A phenylalanine on a helix of the target, micrococcal nuclease from Bacteroidota, marks the site, with a valine and a tyrosine nearby and charged side chains around them. All structures and effects here come from computational prediction, and none has been confirmed by experiment.

Target: MNFPKYFYLRLLFVFFLFFRFSENSYSQSKTESVLVTKVSDGDTFWVTYPSGKEEKIRLIGINAPESRKTGKKEVEHFGKEASVFAKQLLFNKRVRLEFDVQKYDRYKRTLAYAYLESGAMVNALLVKEGYAQVATFPPNVRYQELFQKLEREARSAKRGLWK

Starting minibinder, 71 residues: MSLVERLFEEAERYLRNIMIAIVVKYMNELEEKGISGEEGDEKTDEKFLPVNKVYEPAVIPAKIAITLIYG

Structure prediction before any mutation:
């Protein structure tokens, strides 16, 4: 074995540690709390800022059954149940939003993970309780493995959609 | 998670599922009468009524459900 080979490996390891420390100093804890003022269905809701600005939020990584007829879409099985469950969690509650790589879809909805004041992730709760299925769209894949695990658990327990 | 905590979680899930079914049944009864409380993206003025405003004929079941939801 030659010595330069081990030197480069140690140097690459040091750069990897430095890069990790730089990532650790990156903060995303400045997610402000916003009020949910309307729940459209199980995976879509509106938040309203103190300024009166409204923003439509689409939950990343999940798909709830359609709860109402909207142009081309029909009401789906369990869609009203999912919307009522989402209303119970969200309506007139404050949430924190977390973004992934892509922040907006082509319909100008904000793509986010939402957190209750308790710290519980709304996306995860919907899957865990069987009110949404996993729907993964790259590049927004941060919690894909978590959601797949929770869906398997909900299916196994025959919750909600999986009865 | 302890056994007691699991039992409380299951009881809460059971009660929540009953409440959701009652609320959905009430919403469906209102829709059969031509009253809608759900948002539509095509026309919202005739469809967008809060559940608590349009349930007058079934106030008791919906009031109980809303109290359980919004407390």
């Amino acid at each position: 074995m030659n010595f330069p080979k081990y030197f480069y490996l140690r140097l690459l390891f040091v750069f990897f540690l430095f890069f990790r420390f730089s990532e650790n100093s990156y903060s995303q804890s400045k997610t402000e709390s916003v009020l949910v003022t309307k729940v459209s269905d199980g995976d879509t809701f509106w938040v309203t800022y103190p300024s009166g600005k409204e923003e439509k939020i689409r939950l990343i990584g999940i798909n709830a059954p359609e709860s109402r007829k909207t142009g081309k879409k029909e009401v789906e099985h369990f869609g009203k149940e999912a919307s009522v469950f989402a209303k119970q969690l969200l309506f007139n509650k404050r949430v924190r939003l977390e973004f992934d790589v892509q922040k907006y879809d082509r319909y100008k909805r904000t793509l986010a993970y939402a957190y209750l004041e308790s710290g519980a992730m709304v996306n995860a709760l919907l899957v865990k309780e069987g009110y949404a299925q996993v729907a993964t769209f790259p590049p927004n894949v941060r919690y894909q493995e978590l959601f797949q695990k929770l869906e398997r658990e909900a299916r196994s327990a025959k919750r909600g959609l999986w009865k | 998670m302890s056994l007691v905590e699991r039992l409380f979680e299951e009881a809460e899930r059971y009660l929540r599922n009953i409440m959701i079914a009652i609320v959905v049944k009430y919403m469906n009864e209102l829709e059969e009468k031509g009253i809608s409380g759900e948002e539509g993206d095509e026309k919202t003025d005739e469809k967008f009524l809060p559940v608590n405003k349009v349930y007058e004929p079934a106030v008791i079941p919906a009031k109980i459900a809303i109290t359980l939801i919004y407390g």

In the starting model, the binder's first helix lays I20 against that phenylalanine, target F85, and against target E81, V84 and Y131. Binder R13 and R16 form salt bridges with target E129, while binder N28 and E31 engage target K80. This design is the current lead at the outset, and each candidate makes its swaps in whichever binder then leads.

The first candidate swaps E to V at position 10, a first-helix glutamate with no stable target contact. Carrying this swap, the binder is predicted to bind worse than the current lead. No reliable pose emerges, so contacts cannot explain the drop, though valine's poor fit to helices may contribute.

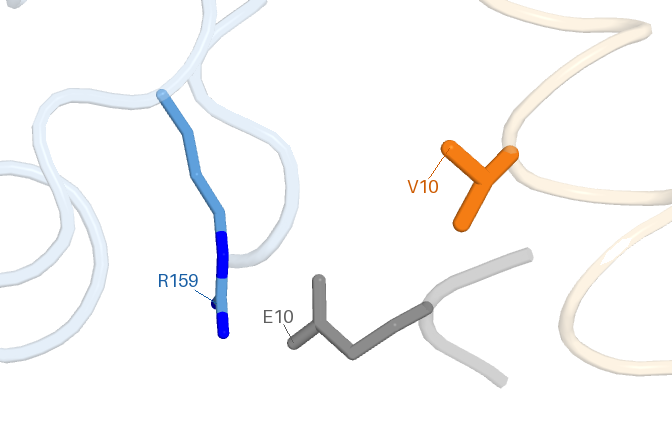
E to V at position 10, overlaid on the earlier pose near target R159, with the old side chain gray, the new one orange and the target residue blue. The close-ups each come from a single predicted structure, whose polar contacts are dashed; the text follows the consensus of the predictions, so the two can differ.

Next comes F to Q at position 8, where the first-helix phenylalanine makes no lasting contact with the target. Predicted binding after the swap is much stronger, and this becomes the current lead. The glutamine also stays off the target, but the pose shifts and binder V51 meets target Q88. The benefit appears indirect, perhaps arising from how the helices settle together.

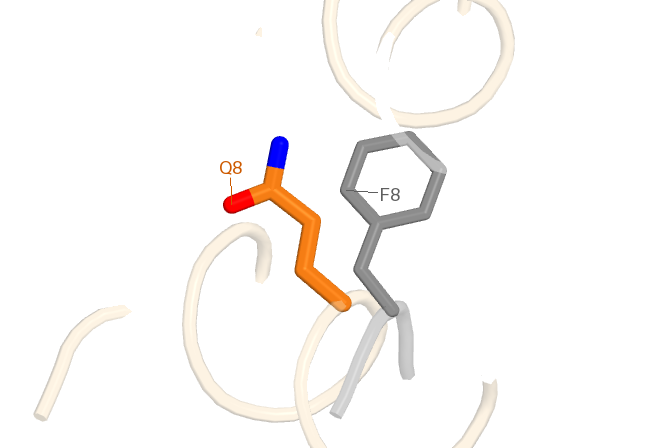
F to Q at position 8, with no target residue close enough to draw.

A to S at position 21 is paired with T to V at position 67, one in each helix and neither in steady contact with the target. The modelled grip of this variant loosens sharply. Neither new residue engages, yet the pose shifts, separating binder D45, L49 and V51 from target K87, F91 and Q88, respectively. This candidate alone cannot assign the loss to either swap.

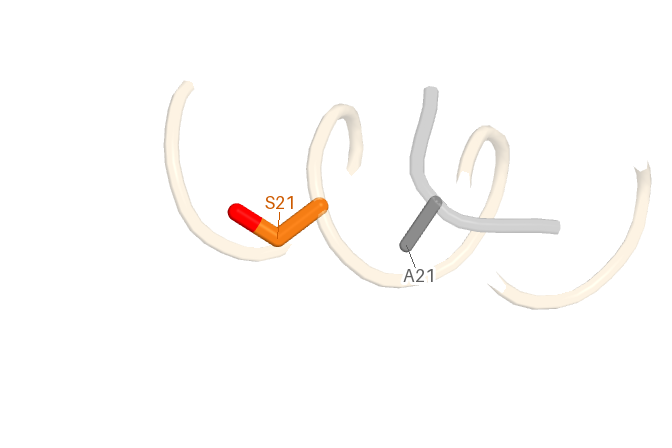
A to S at position 21, with the old binder overlaid on the new pose and no target residue in drawing range.

V to H at position 51 replaces the second-helix valine resting on target Q88. With histidine there, the binder is expected to bind about like the current lead, which stays. The histidine finds no stable partner, and binder Y55 also leaves target Q88, suggesting that these particular contacts count for little.

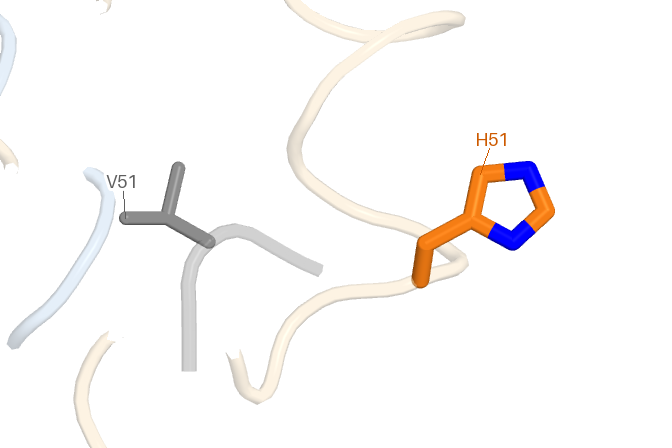
V to H at position 51, with the old binder overlaid on the new pose and no target residue near enough to show.

The next candidate combines S to E at position 36, in the loop, with I to T at position 69, late in the second helix. Neither original residue holds onto the target. Computed binding after these swaps is much weaker. The replacements make no steady contact either, but the binder adopts a different pose, for reasons the contacts do not reveal.

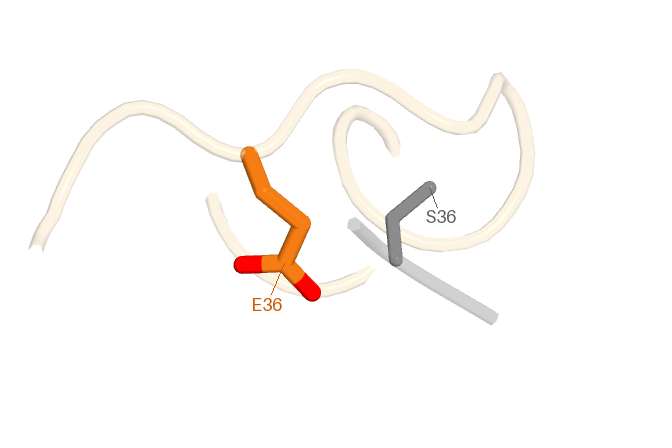
S to E at position 36, with the old binder overlaid on the new pose and no target residue in range.

V to F at position 23 comes with E to D at position 31. The valine lies against target V84, and the glutamate forms a salt bridge with target K80. The predicted grip loosens greatly, leaving no dependable pose. The ring may crowd target V84, or the shorter aspartate may fall short of the lysine.

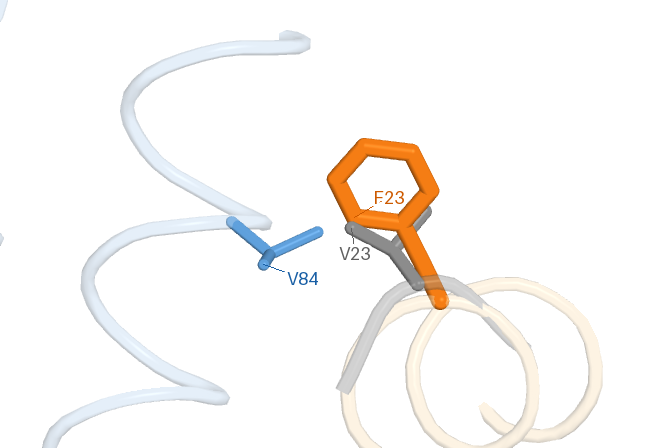
V to F at position 23, beside target V84.

Another pair is V to R at position 24 and D to W at position 41. The valine touches target K80 and E81, while the second-helix aspartate pairs with target R68. Carrying both swaps, the binder is modelled to bind far worse than the current lead. In a shifted pose, the arginine bridges to target E81, the tryptophan leans on target S83 and K87, and binder E56 pairs with target K93. These gains apparently fail to replace the original packing and charge pairing.

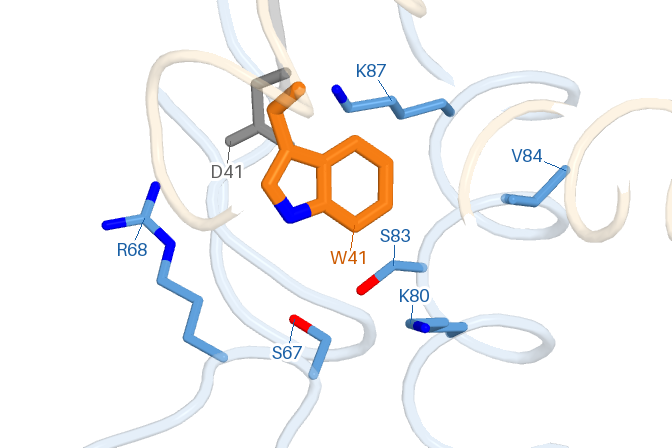
D to W at position 41, among target S67, R68, K80, S83, V84 and K87.

T to V at position 67 now runs alone, replacing a threonine with no steady target partner. Binding after this swap is predicted to be much weaker. The valine stays off the target, but the pose moves: binder E39 meets target K69, while binder D41 loses target R68 and binder V51 loses target Q88. Valine resembles threonine in shape, so the missing hydroxyl may matter to the binder's own structure.

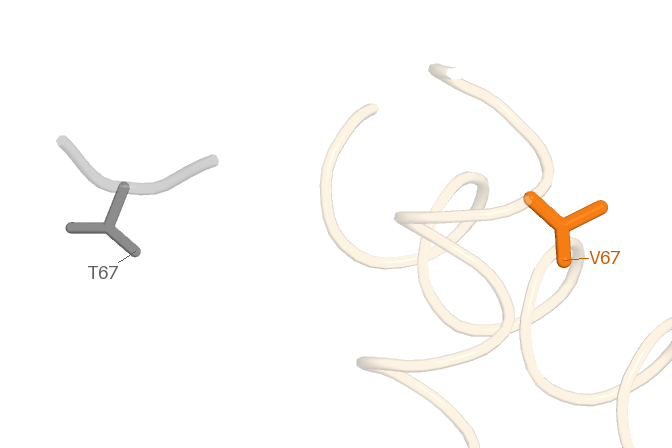
T to V at position 67, with the old binder overlaid on the new pose and no target residue close enough to draw.

E to I at position 38 changes a glutamate early in the second helix that has no lasting target contact. The computed grip of this variant slackens considerably. The isoleucine lies against target K87 in a different pose. A new hydrophobic spot may draw the binder into a poorer arrangement.

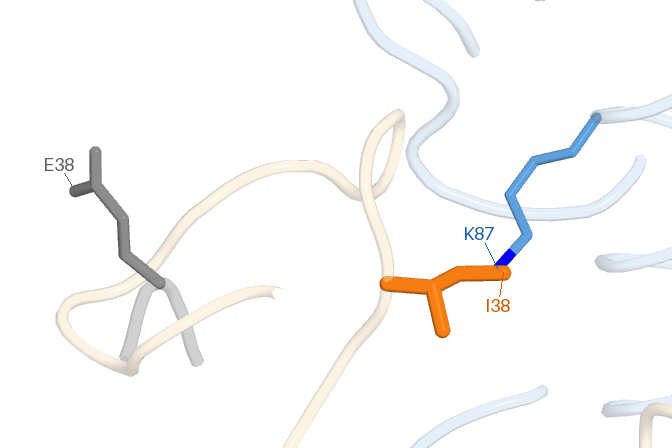
E to I at position 38 near target K87, with the old binder overlaid on the new pose.

N to W at position 28 replaces the first-helix asparagine that hydrogen-bonds to target K80. With tryptophan there, the binder is expected to bind far worse than the current lead. The ring contacts target V75 and K80, and the pose changes. A compact polar partner probably suits this lysine better than a bulky ring.

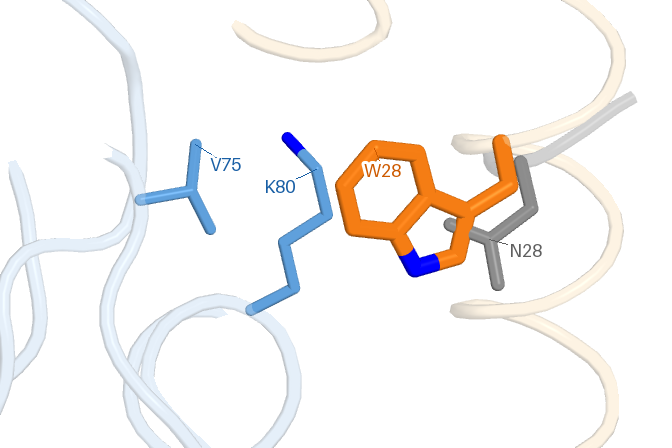
N to W at position 28, beside target V75 and K80.

N to Y at position 28 joins E to L at position 31, changing both the hydrogen-bond partner and the salt-bridge partner of target K80. Modelled binding after the pair is much weaker. No trustworthy pose forms. The result fits a preference for compact polar or acidic groups around that lysine, although the two effects cannot be separated.

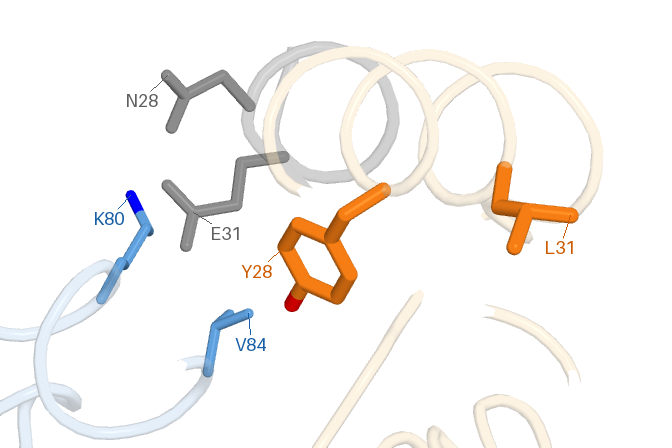
N to Y at position 28 and E to L at position 31, overlaid on the earlier pose near target K80 and V84.

A to S at position 21 now runs alone, at a first-helix alanine without stable target contact. The predicted grip tightens greatly, and the swap joins binder Q8 in the current lead. The serine does not engage the target, but binder F48 settles against target K87, Q88 and F91 as binder V51 leaves target Q88. A subtle adjustment between the helices may bring that ring into play. The earlier paired loss now seems to trace to the valine at position 67.

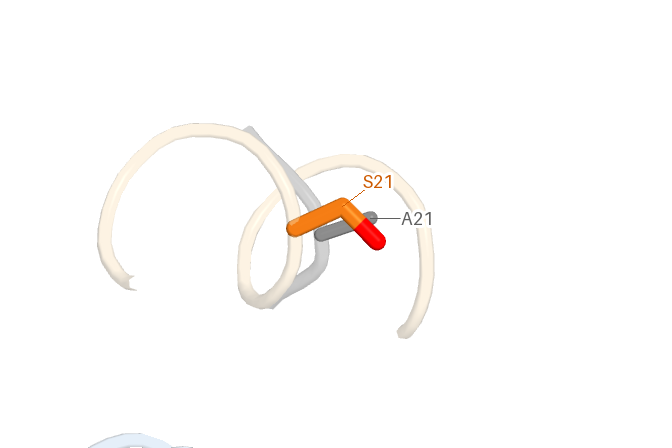
A to S at position 21, with no target residue within drawing range.

I to V at position 20 shortens the side chain lying against target E81, V84, F85 and Y131. Carrying valine, the binder is computed to bind far worse than the current lead. The valine keeps target E81 and V84 but misses both aromatic rings. As the pose shifts, binder D45 hydrogen-bonds to the backbone of target V39, while binder F48 loses target F91 and binder E56 loses target Q88. Isoleucine's extra carbon seems necessary to fill this patch.

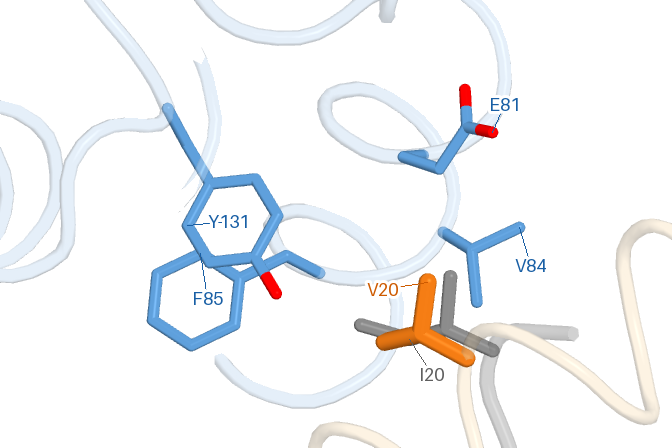
I to V at position 20, facing target E81, V84, F85 and Y131.

R to D at position 13 accompanies V to K at position 24. The arginine bridges to target E129 and lies against the like-charged target R159, and the valine touches target K80 and E81. Expected binding after these swaps is much weaker. The aspartate has no steady partner, whereas the lysine keeps the valine's contacts and adds a salt bridge to target E81. Binder T44 and D45 gain contacts, but binder R16, N17 and I20 lose target E129, Y131 and F85, respectively. Repulsion between the aspartate and target E129 is plausible, though neither swap is isolated.

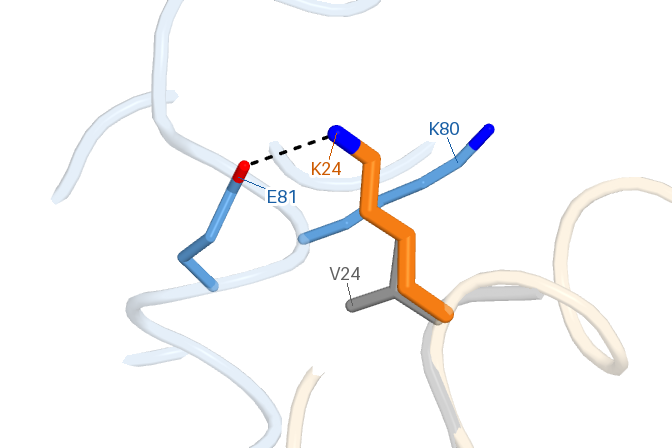
V to K at position 24 near target K80 and E81, with the old binder overlaid on the new pose.

D to W at position 41 returns by itself, replacing the aspartate paired with target R68. The modelled grip loosens. The tryptophan spreads over target R68, K80, S83, V84 and K87 and hydrogen-bonds to the backbone of target S67, while binder E38 takes over the salt bridge. However, binder F48 loses target K87, Q88 and F91, and binder E9 approaches the like-charged target E129. The new ring probably costs more elsewhere than it gains locally.

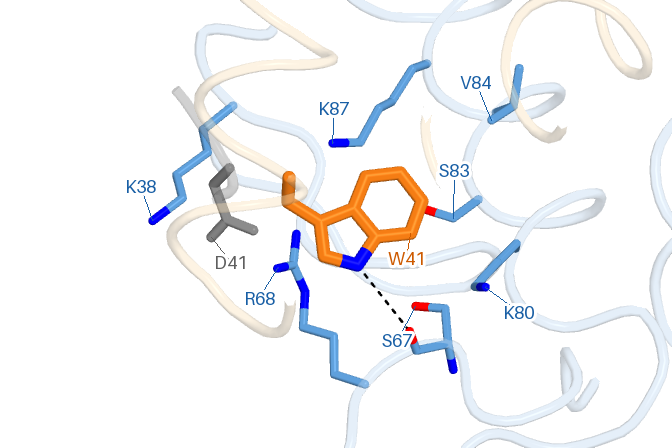
D to W at position 41, surrounded by target K38, S67, R68, K80, S83, V84 and K87.

N to Q at position 52 lengthens a second-helix amide that only grazes target Q88. With this swap, the binder is predicted to bind worse than the current lead. The glutamine brushes target K87, Q88 and K93, and such faint contacts leave the decline unexplained.

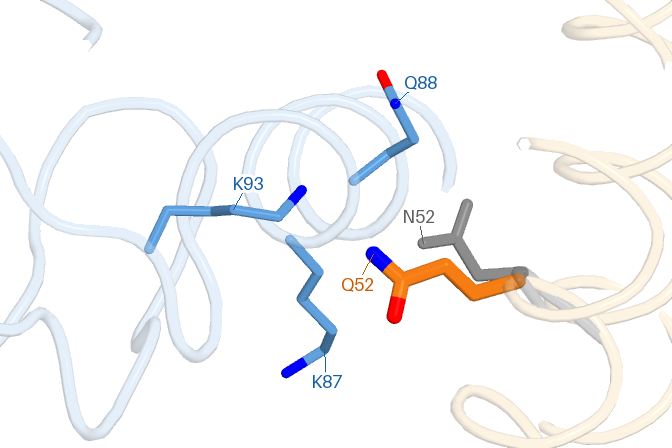
N to Q at position 52 near target K87, Q88 and K93, with the old binder overlaid on the new pose.

T to I at position 44 is combined with P to A at position 61, both in the second helix. The threonine just skims target K87, and the proline has no steady target contact. Computed binding after the pair is stronger, so both enter the current lead. The isoleucine still only skims that lysine and the alanine stays clear, so contacts do not explain the gain. Either swap could steady the helix, since both replacements generally favor helices more than the originals.

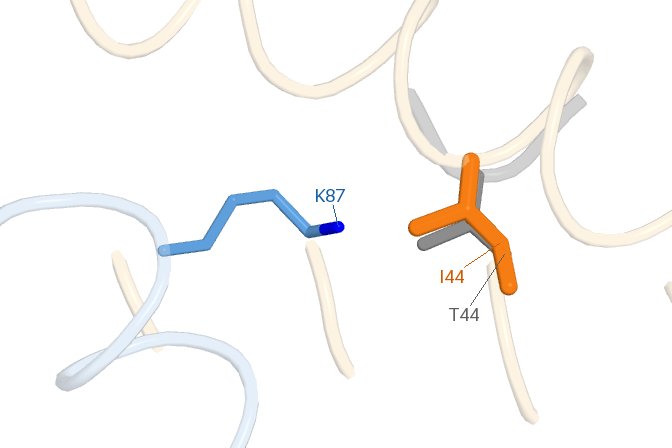
T to I at position 44, beside target K87.

R to N at position 13 comes with I to R at position 20. The original arginine pairs with target E129 near target K128 and R159, and the isoleucine covers target E81, V84, F85 and Y131. The expected grip of this variant loosens severely. The asparagine finds no partner, while the new arginine lies along target V84, F85 and Q88 and hydrogen-bonds to target Q88 and Y131. Binder R16 trades target F85 and E129 for a backbone hydrogen bond with target Q88. Lost salt bridges, a charge in the hydrophobic patch, or both may be responsible.

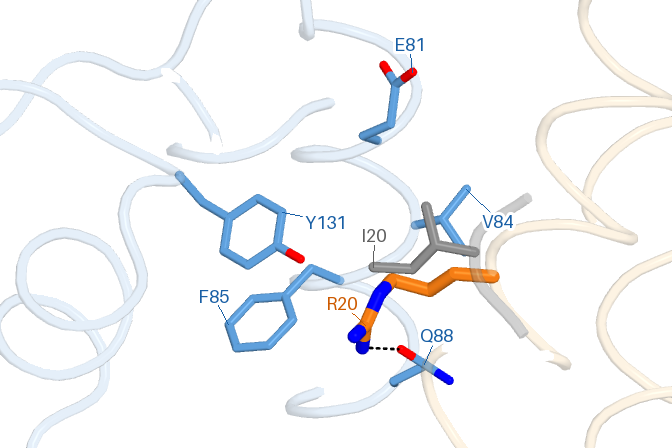
I to R at position 20, among target E81, V84, F85, Q88 and Y131.

M to R at position 19 replaces a first-helix methionine resting against target Q88. Carrying arginine, the binder is modelled to bind far worse than the current lead. The arginine keeps that contact and adds a hydrogen bond to it, but binder F48 and L49 both come off target F91. The lost hydrophobic packing likely outweighs the new bond.

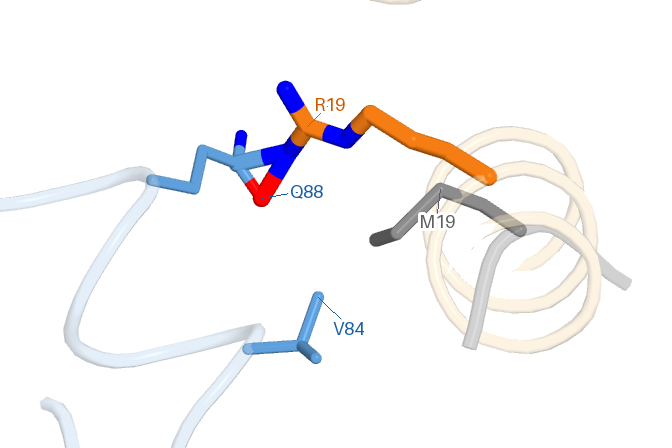
M to R at position 19, beside target V84 and Q88.

The best design overall carries F to Q at position 8, A to S at position 21, T to I at position 44 and P to A at position 61. Its interface is confidently modelled, and its predicted binding is far stronger than that of the starting design.

Final sequence: MSLVERLQEEAERYLRNIMISIVVKYMNELEEKGISGEEGDEKIDEKFLPVNKVYEPAVIAAKIAITLIYG

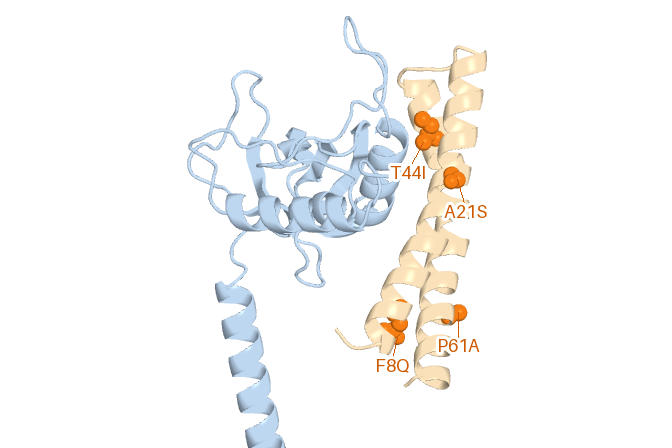
The whole final complex, with the target pale blue, the binder pale orange and the side chains that differ from the start shown as orange spheres.

The predictions favor a binder with a closely fitted hydrophobic center. Isoleucine at position 20 reaches target F85 and Y131 where valine falls short, with methionine at position 19 on target Q88 and compact valines at positions 23 and 24 along the same target helix. On the binder's second helix, F48 and L49 cover target F91, and losing either contact repeatedly accompanies weaker predicted binding.

Around that center, the favored design matches the target's charges. Binder R13 and R16 face target E129, binder E9 faces target K128, and binder N28 and E31 hold target K80. The acidic binder residues D41, D45 and E56 meet the basic target residues K38, R68, K87 and K93, although many of these pairings are never tested singly.

The predictions disfavor bulky rings at positions 28 and 41, arginine at 19, isoleucine at 38, glutamine at 52, and valine at 10 or 67. Positive charges at 20 or 24 and phenylalanine at 23 also fare poorly, though they are seen only in paired swaps. An added contact often comes at the expense of existing ones, and the retained swaps all sit at positions with little or no target contact, where they probably help the binder present the interface residues it already has.